Scientist: The target is a halobacterial output domain-containing protein from Halobacteria: MAPSTPRDSDTSPDLLVDIVETLETHGLPSDSYQLHDAVDVEALERLLVSSAGDVEVRFTVEGIQLVVTQDGVDVLLDEPAGSPDH

The starting antibody Fv, numbered sequentially along each chain, is: VH: QVQLVQSGAEVKKPGASVKVSCKASGYSSRRAIINWVRQATGQGLEWMGWIILYDGSTGYAQKFQGRVTMTRNTSISTAYMELSSLRSEDTAVYYCARSRPYFPRGGMTYWGQGTTVTVSS VL: QSVLTQPPSVSAAPGQKVTISCSGSSSIIGGNSISWYQQLPGTAPKLLIYDNNKRASGIPDRFSGSKSGTSATLGITGLQTGDEADYYCGTATRSDQLVWVFGGGTKLTVL

The predicted pose of the binder on its target:
Amino acid sequence: MAPSTPRDSDTSPDLLVDIVETLETHGLPSDSYQLHDAVDVEALERLLVSSAGDVEVRFTVEGIQLVVTQDGVDVLLDEPAGSPDH
Amino acid sequence: QVQLVQSGAEVKKPGASVKVSCKASGYSSRRAIINWVRQATGQGLEWMGWIILYDGSTGYAQKFQGRVTMTRNTSISTAYMELSSLRSEDTAVYYCARSRPYFPRGGMTYWGQGTTVTVSS
Amino acid sequence: QSVLTQPPSVSAAPGQKVTISCSGSSSIIGGNSISWYQQLPGTAPKLLIYDNNKRASGIPDRFSGSKSGTSATLGITGLQTGDEADYYCGTATRSDQLVWVFGGGTKLTVL
């Protein structure tokens, strides 16, 4: 089986890795947190794969706010409502 | 939101090569796939192949095997499609399109704006 | 020569309903997820329907998809002049590799 073929199965833990790599990109090493304290990744992956509609789940790991959708993982930019930046 | 932004129009002579870029922004995934699809004037959509941005793996449509090369630069989230030995029938608009990573067979969700490639003899 | 066959054109008046068919073998149509794309003049294709019958984000419920056996169908109700476009069906045709094909396209005219 060539590893270059895109998967059509949910047997891979790709969402866990996507979250961990996103956090590392934003300065949070994988050995500095317990992801299961913030989110049940297995349940989230089942929801993303099986859902008929759009799904957006937000959760925070050590001060970094993540957003996960069927499009992948991103970090939410802090959008302060009523921020007194001036 | 995922956005795909492509490089500008190209004019080439027969026998040359063209390389089109597609910069992706927004949600990331190891499973993110960029497809390349072309459309000649007044014609339908023709799939050329895919690339996974994360690891650079590819799959090409049989028609283009040997003439197409897809690459990427991960640090700038950019995919490339290079088509060599150009002919007049390669004149088309070239699109990149991204499927949802956990549902790649469900459809191509996001499309670039297209890059016109003209091969004039 | 497409593996997926669409009528070259369809037309209907504003406010009416139209359906656009996408025909193929039972293995291709029945075995695979079908997606539908709208291409307005001079623009890139836009996903309307994914996975046979699910609407993409922002697509109004007057667009619908279905399939059975050897045919997939895009339905559009409440036709508007802005719906004039080319419509394509697409699918991945193999289970062992990601290989895409598109139908030949259907031009919708709203008269």

Colleague: All structures and binding outcomes here are computed predictions, not measurements.

Scientist: With H: and L: marking the binder's heavy and light chains and target residues unprefixed, take H:R30Y. The arginine touches V17, salt-bridges E21 and hydrogen-bonds D18 through its backbone. Would this be a gain or a loss for binding?

Colleague: A predicted loss, so the parent sequence stays. No reliable pose emerges, though a bulky ring may fit poorly against this helix.

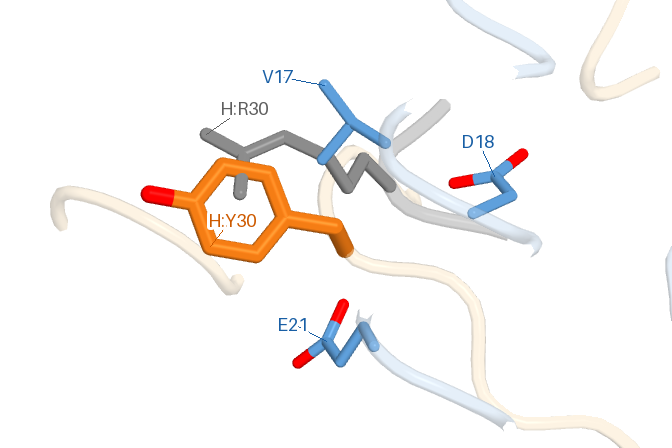
H:R30Y near V17, D18 and E21, with the old side chain gray, the new one orange and target residues blue. The close-ups each come from a single predicted structure, whose polar contacts are dashed; the text follows the consensus of the predictions, so the two can differ.

Scientist: H:S99 has no stable target contact. Does H:S99T weaken or strengthen the association?

Colleague: It strengthens it in the model and joins the parent sequence. Threonine makes no stable contact either. H:R30 settles against D14 and D18 but loses its E21 salt bridge, while H:S29 and H:Y102 lose hydrogen bonds to D18. These contacts don't explain the gain.

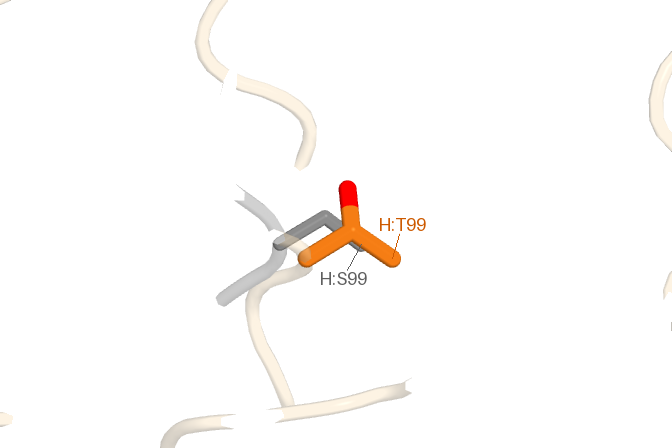
H:S99T, with no target residue close enough to draw.

Scientist: H:Y27 lies along V67, T69 and D71 through D74, while L:Y50 grazes A52. Does H:Y27F with L:Y50P bind more tightly than the parent sequence?

Colleague: No, predicted binding is weaker. The pose shifts, phenylalanine keeps only V67, T69 and D74, and H:S28 loses its backbone bond to V73. Either the missing hydroxyl or a framework proline could be responsible.

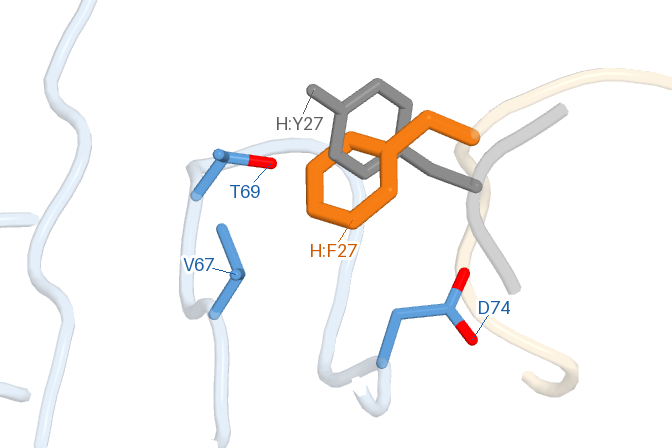
H:Y27F near V67, T69 and D74, with the old binder laid onto the new pose.

Scientist: H:S28 pairs backbones with V73, H:Y102 touches E45, L48, V49 and Q70, and H:R105 salt-bridges D8. Can combining H:S28N, H:Y102F and H:R105P be considered beneficial?

Colleague: No, it is predicted to be detrimental. In a shifted pose, asparagine keeps the pairing and phenylalanine adds L15 and a backbone bond to Q70, but proline loses D8. Losing that charge pair or stiffening the loop may outweigh the additions.

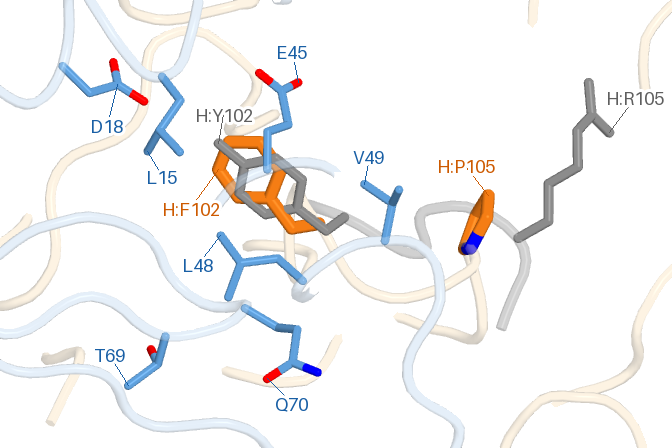
H:Y102F and H:R105P with L15, D18, E45, L48, V49, T69 and Q70.

Scientist: H:S29 brushes D18, D71 and G72, and L:Q97 brushes S4 and T5. Would H:S29M with L:Q97Y be a gain or a loss?

Colleague: A computed loss. Neither new residue holds a contact, and the binder shifts, taking H:Y27 off D71, G72 and V73. Methionine may be too large here, though its effect isn't isolated.

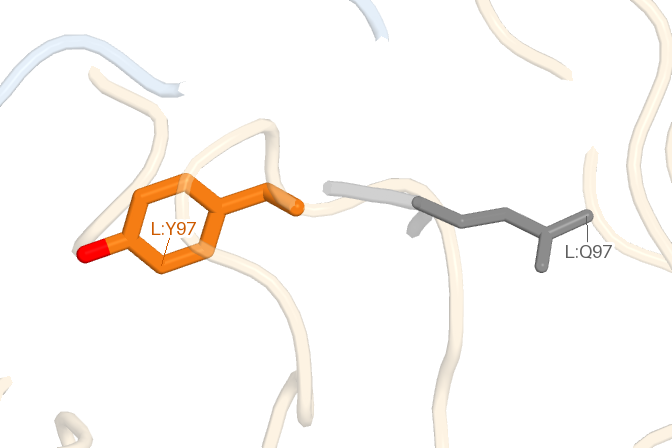
L:Q97Y, with the old binder laid onto the new pose and no target residue close enough to draw.

Scientist: H:F103 has no lasting contact, and L:Y50 only skims A52. Does H:F103R with L:Y50S weaken or strengthen the association?

Colleague: It strengthens the predicted association, and both replacements carry forward. Arginine hydrogen-bonds the V49 backbone and touches S51, A52 and Q70, while serine holds no contact. H:S29 regains its D18 bond, and H:Y102 bonds to the L15 backbone. Arginine's reach and hydrogen-bond donors plausibly help, but the serine may contribute too.

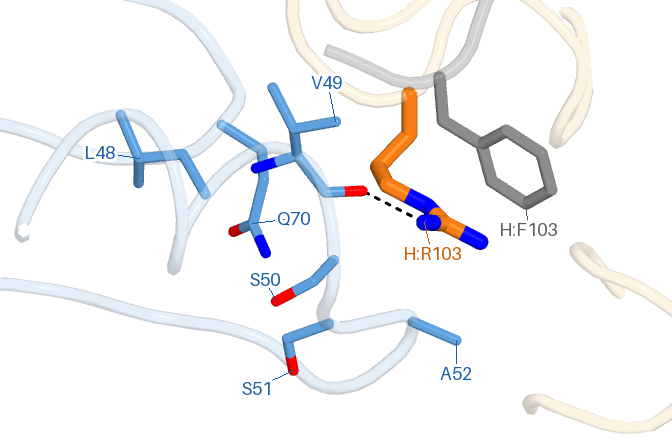
H:F103R near L48, V49, S50, S51, A52 and Q70.

Scientist: H:R31 salt-bridges D14 and E45 and bonds to the S9 backbone, while H:Y110 touches and hydrogen-bonds D71. Does H:R31K with H:Y110N bind more tightly?

Colleague: No, modelled binding is weaker. Lysine only rests against D18, asparagine loses D71, and the shifted pose takes H:Y27 off V67 and T69. Releasing two acidic patches together probably costs binding.

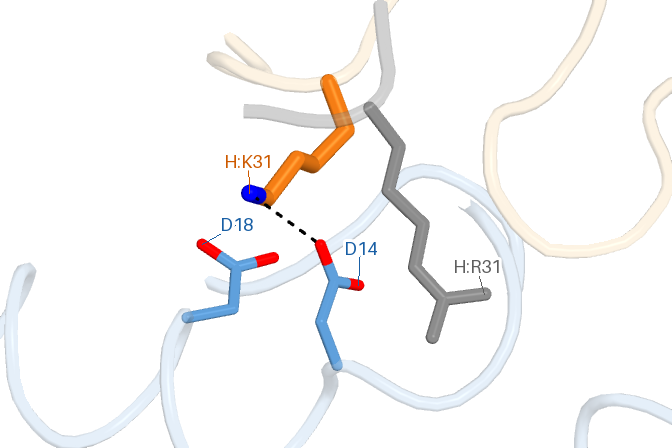
H:R31K near D14 and D18, with the old binder laid onto the new pose.

Scientist: H:S29 hydrogen-bonds D18, H:Y110 hydrogen-bonds D71, and L:D51 touches A52. Is a design with H:S29G, H:Y110F and L:D51E beneficial?

Colleague: No, it is predicted to be highly detrimental. Glutamate keeps A52, but glycine only grazes D18, and phenylalanine meets D71 without a hydrogen bond. H:R30 also loses a salt bridge to D14. Removing two hydroxyls that donate to aspartates is a likely cause.

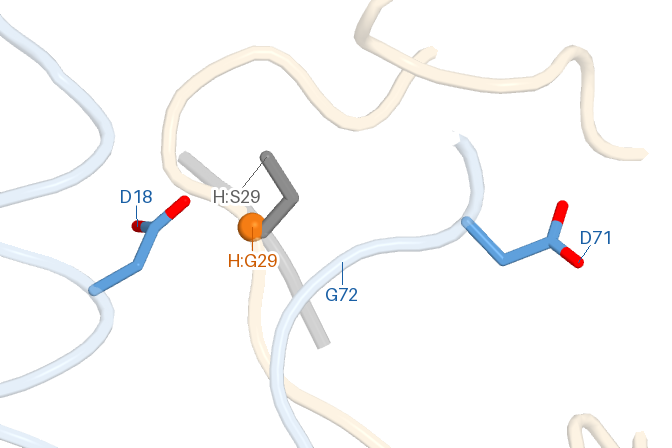
H:S29G near D18, D71 and G72.

Scientist: H:I33 touches P6, H:R103 engages V49, S51, A52 and Q70, and L:D51 touches A52. Would H:I33L, H:R103V and L:D51I together be a gain or a loss?

Colleague: An expected loss. Leucine retains P6, but valine reaches only Q70 and isoleucine leaves A52. The reduced hold on the loop around A52 may explain it.

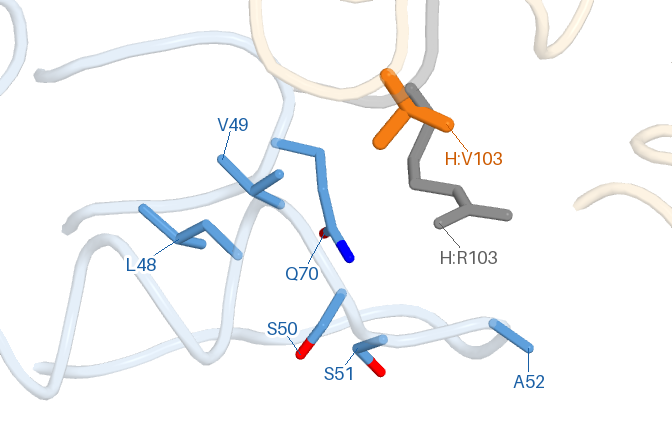
H:R103V near L48, V49, S50, S51, A52 and Q70.

Scientist: H:S28 pairs backbones with V73, while H:T99 and L:S50 lack stable contacts. Do H:S28N, H:T99I and L:S50Y together weaken or strengthen the association?

Colleague: They strengthen it in the prediction, giving a new parent sequence. Asparagine keeps the pairing, isoleucine holds no contact, and the restored tyrosine skims A52. H:R103 trades its V49 bond and its packing against S51 and A52 for an S51 backbone bond and a D54 salt bridge. That charge pairing may help, but no single replacement can take the credit.

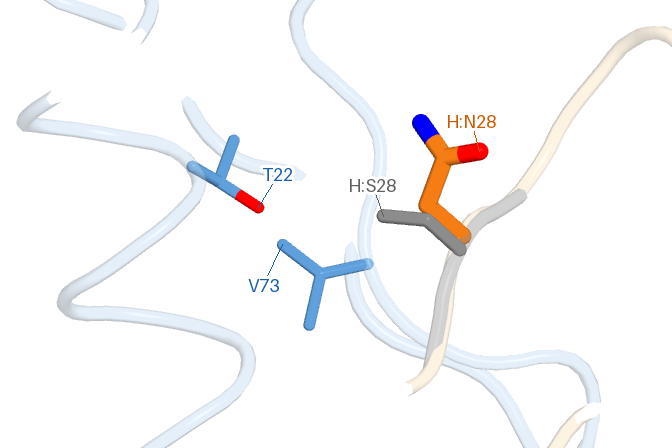
H:S28N near T22 and V73.

Scientist: H:I33 rests against P6. Does H:I33V bind more tightly than the parent sequence?

Colleague: No, predicted binding is essentially unchanged, so isoleucine stays. Valine touches T5 and P6, suggesting that either branched hydrophobic side chain suits this spot.

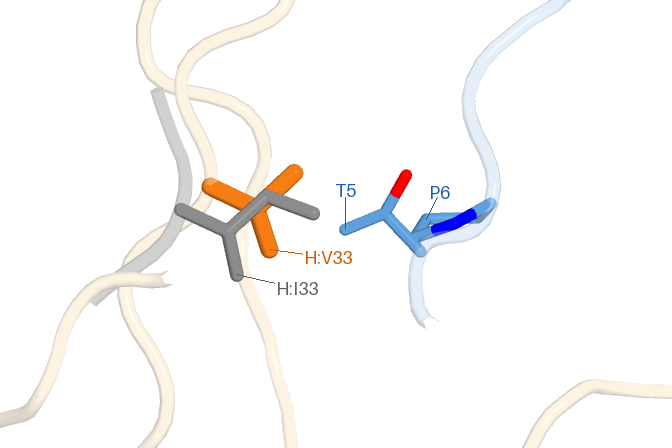
H:I33V near T5 and P6.

Scientist: H:Y27 covers V67, T69 and D71 through D74, H:I33 meets P6, and H:R100 touches Q70 and salt-bridges D54 and D71. Can H:Y27R, H:I33W and H:R100N together be regarded as beneficial?

Colleague: No, they are strongly detrimental in the model. There is no dependable pose to inspect, so lost aromatic packing, crowding at P6 and lost salt bridges all remain possible causes.

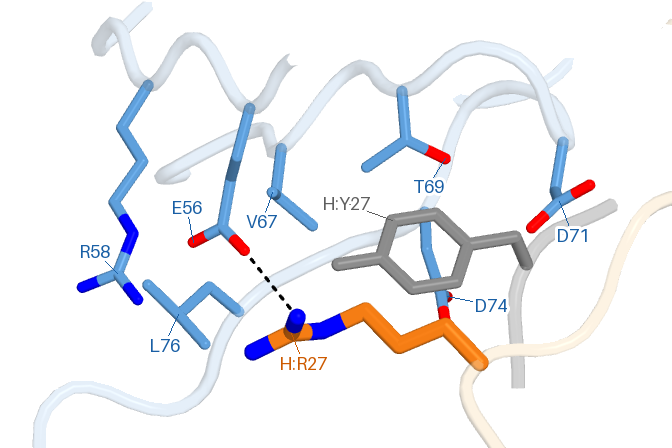
H:Y27R with E56, R58, V67, T69, D71, D74 and L76.

Scientist: H:S29 hydrogen-bonds D18, and H:R103 engages S51, D54 and Q70. Would H:S29F with H:R103S be a gain or a loss?

Colleague: A large predicted loss. Phenylalanine finds no stable partner, serine keeps only Q70, and the pose moves, pulling H:R30 off D14 and V17. Giving up polar bonds to both D18 and D54 probably contributes.

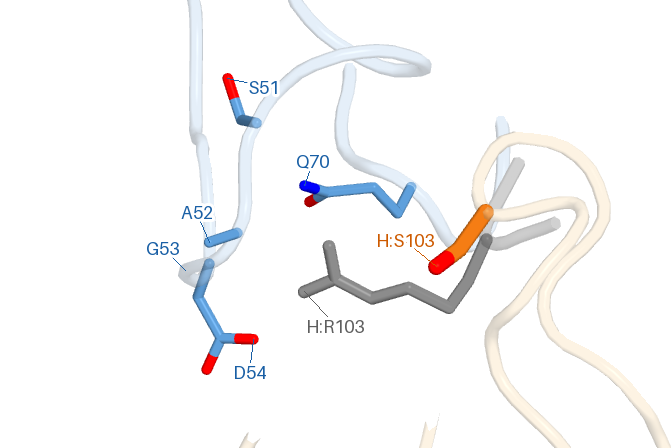
H:R103S near S51, A52, G53, D54 and Q70.

Scientist: H:S29 and H:Y102 both hydrogen-bond D18. The tyrosine also bonds to the L15 and Q70 backbones and sits among L15, E45, L48, V49 and G72. Does H:S29A with H:Y102F weaken or strengthen the association?

Colleague: It greatly weakens the computed association, and the pose is uncertain. Each replacement removes just a hydroxyl, which suggests that one or both of those groups matter.

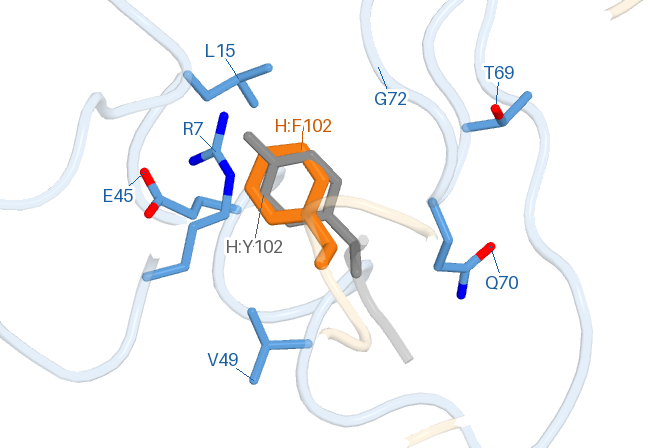
H:Y102F with R7, L15, E45, V49, T69, Q70 and G72.

Scientist: H:R31 salt-bridges D14 and E45. Does H:R31T bind more tightly?

Colleague: No, modelled binding is about the same, and arginine stays. Threonine meets T11, S12 and P13 in a shifted pose, where new packing may offset the lost salt bridges.

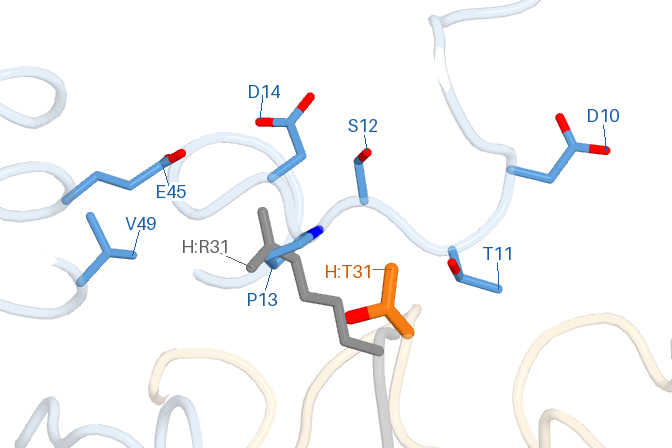
H:R31T near D10 through D14, E45 and V49.

Scientist: H:Y54 grazes E21, and H:P104 touches V49. Is H:Y54K with H:P104I beneficial?

Colleague: No, it is predicted to be detrimental, although lysine salt-bridges E21 and isoleucine keeps V49. H:I33 loses P6 and H:R103 loses its S51 bond. Proline may have been holding the loop in shape.

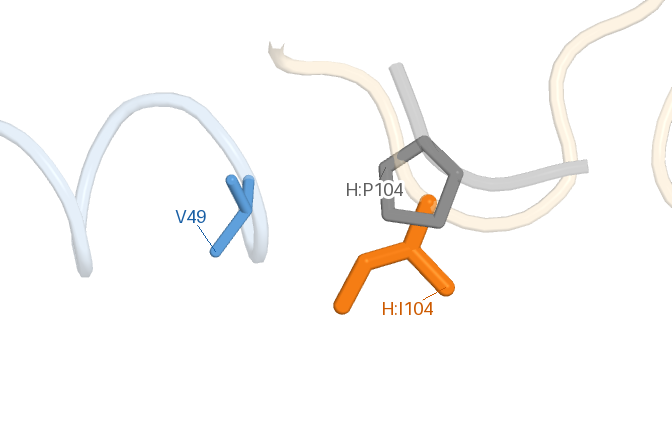
H:P104I beside V49.

Scientist: H:R30 salt-bridges D14, touches V17 and bonds to D18 through its backbone, while H:S57 has no stable contact. Would H:R30T with H:S57G be a gain or a loss?

Colleague: Neither, by prediction, so the parent sequence stands. Threonine keeps the backbone bond and adds a side-chain bond to D18, perhaps compensating for the salt bridge. Glycine holds no contact.

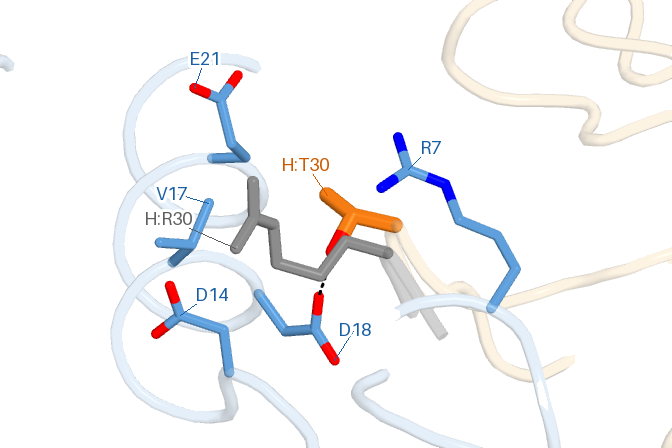
H:R30T near R7, D14, V17, D18 and E21.

Scientist: Which design is best overall?

Colleague: The one carrying H:S28N, H:S99I and H:F103R relative to the start, which it far surpasses in predicted binding: VH: QVQLVQSGAEVKKPGASVKVSCKASGYNSRRAIINWVRQATGQGLEWMGWIILYDGSTGYAQKFQGRVTMTRNTSISTAYMELSSLRSEDTAVYYCARIRPYRPRGGMTYWGQGTTVTVSS VL: QSVLTQPPSVSAAPGQKVTISCSGSSSIIGGNSISWYQQLPGTAPKLLIYDNNKRASGIPDRFSGSKSGTSATLGITGLQTGDEADYYCGTATRSDQLVWVFGGGTKLTVL

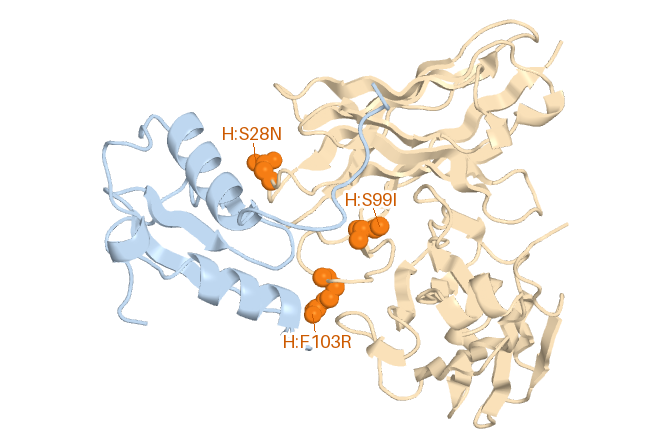
The final complex, with the target pale blue, the binder pale orange and side chains that differ from the start as orange spheres.

Scientist: What does this target want from a binder?

Colleague: The predictions favor hydrogen-bond donors and well-placed positive charges against its acidic surface. That means a small serine at H:29 and tyrosine at H:102 for D18, tyrosine at H:110 for D71, and arginines at H:100 and H:103 for D54, with H:R100 also reaching D71. They also favor aromatic packing, with H:Y27 along the stretch from V67 to D74 and H:Y102 among L15, L48 and V49.

There is some latitude elsewhere. H:28 pairs backbones with V73 as serine or asparagine, H:33 accepts isoleucine or valine against P6, and H:30 and H:31 each tolerate threonine.

The predictions argue against tyrosine at H:30, replacing H:S29, removing the interface hydroxyls, shortening H:R103, and adding or removing prolines at the positions tried. Most of that evidence comes from combined replacements, so the individual preferences remain inferences.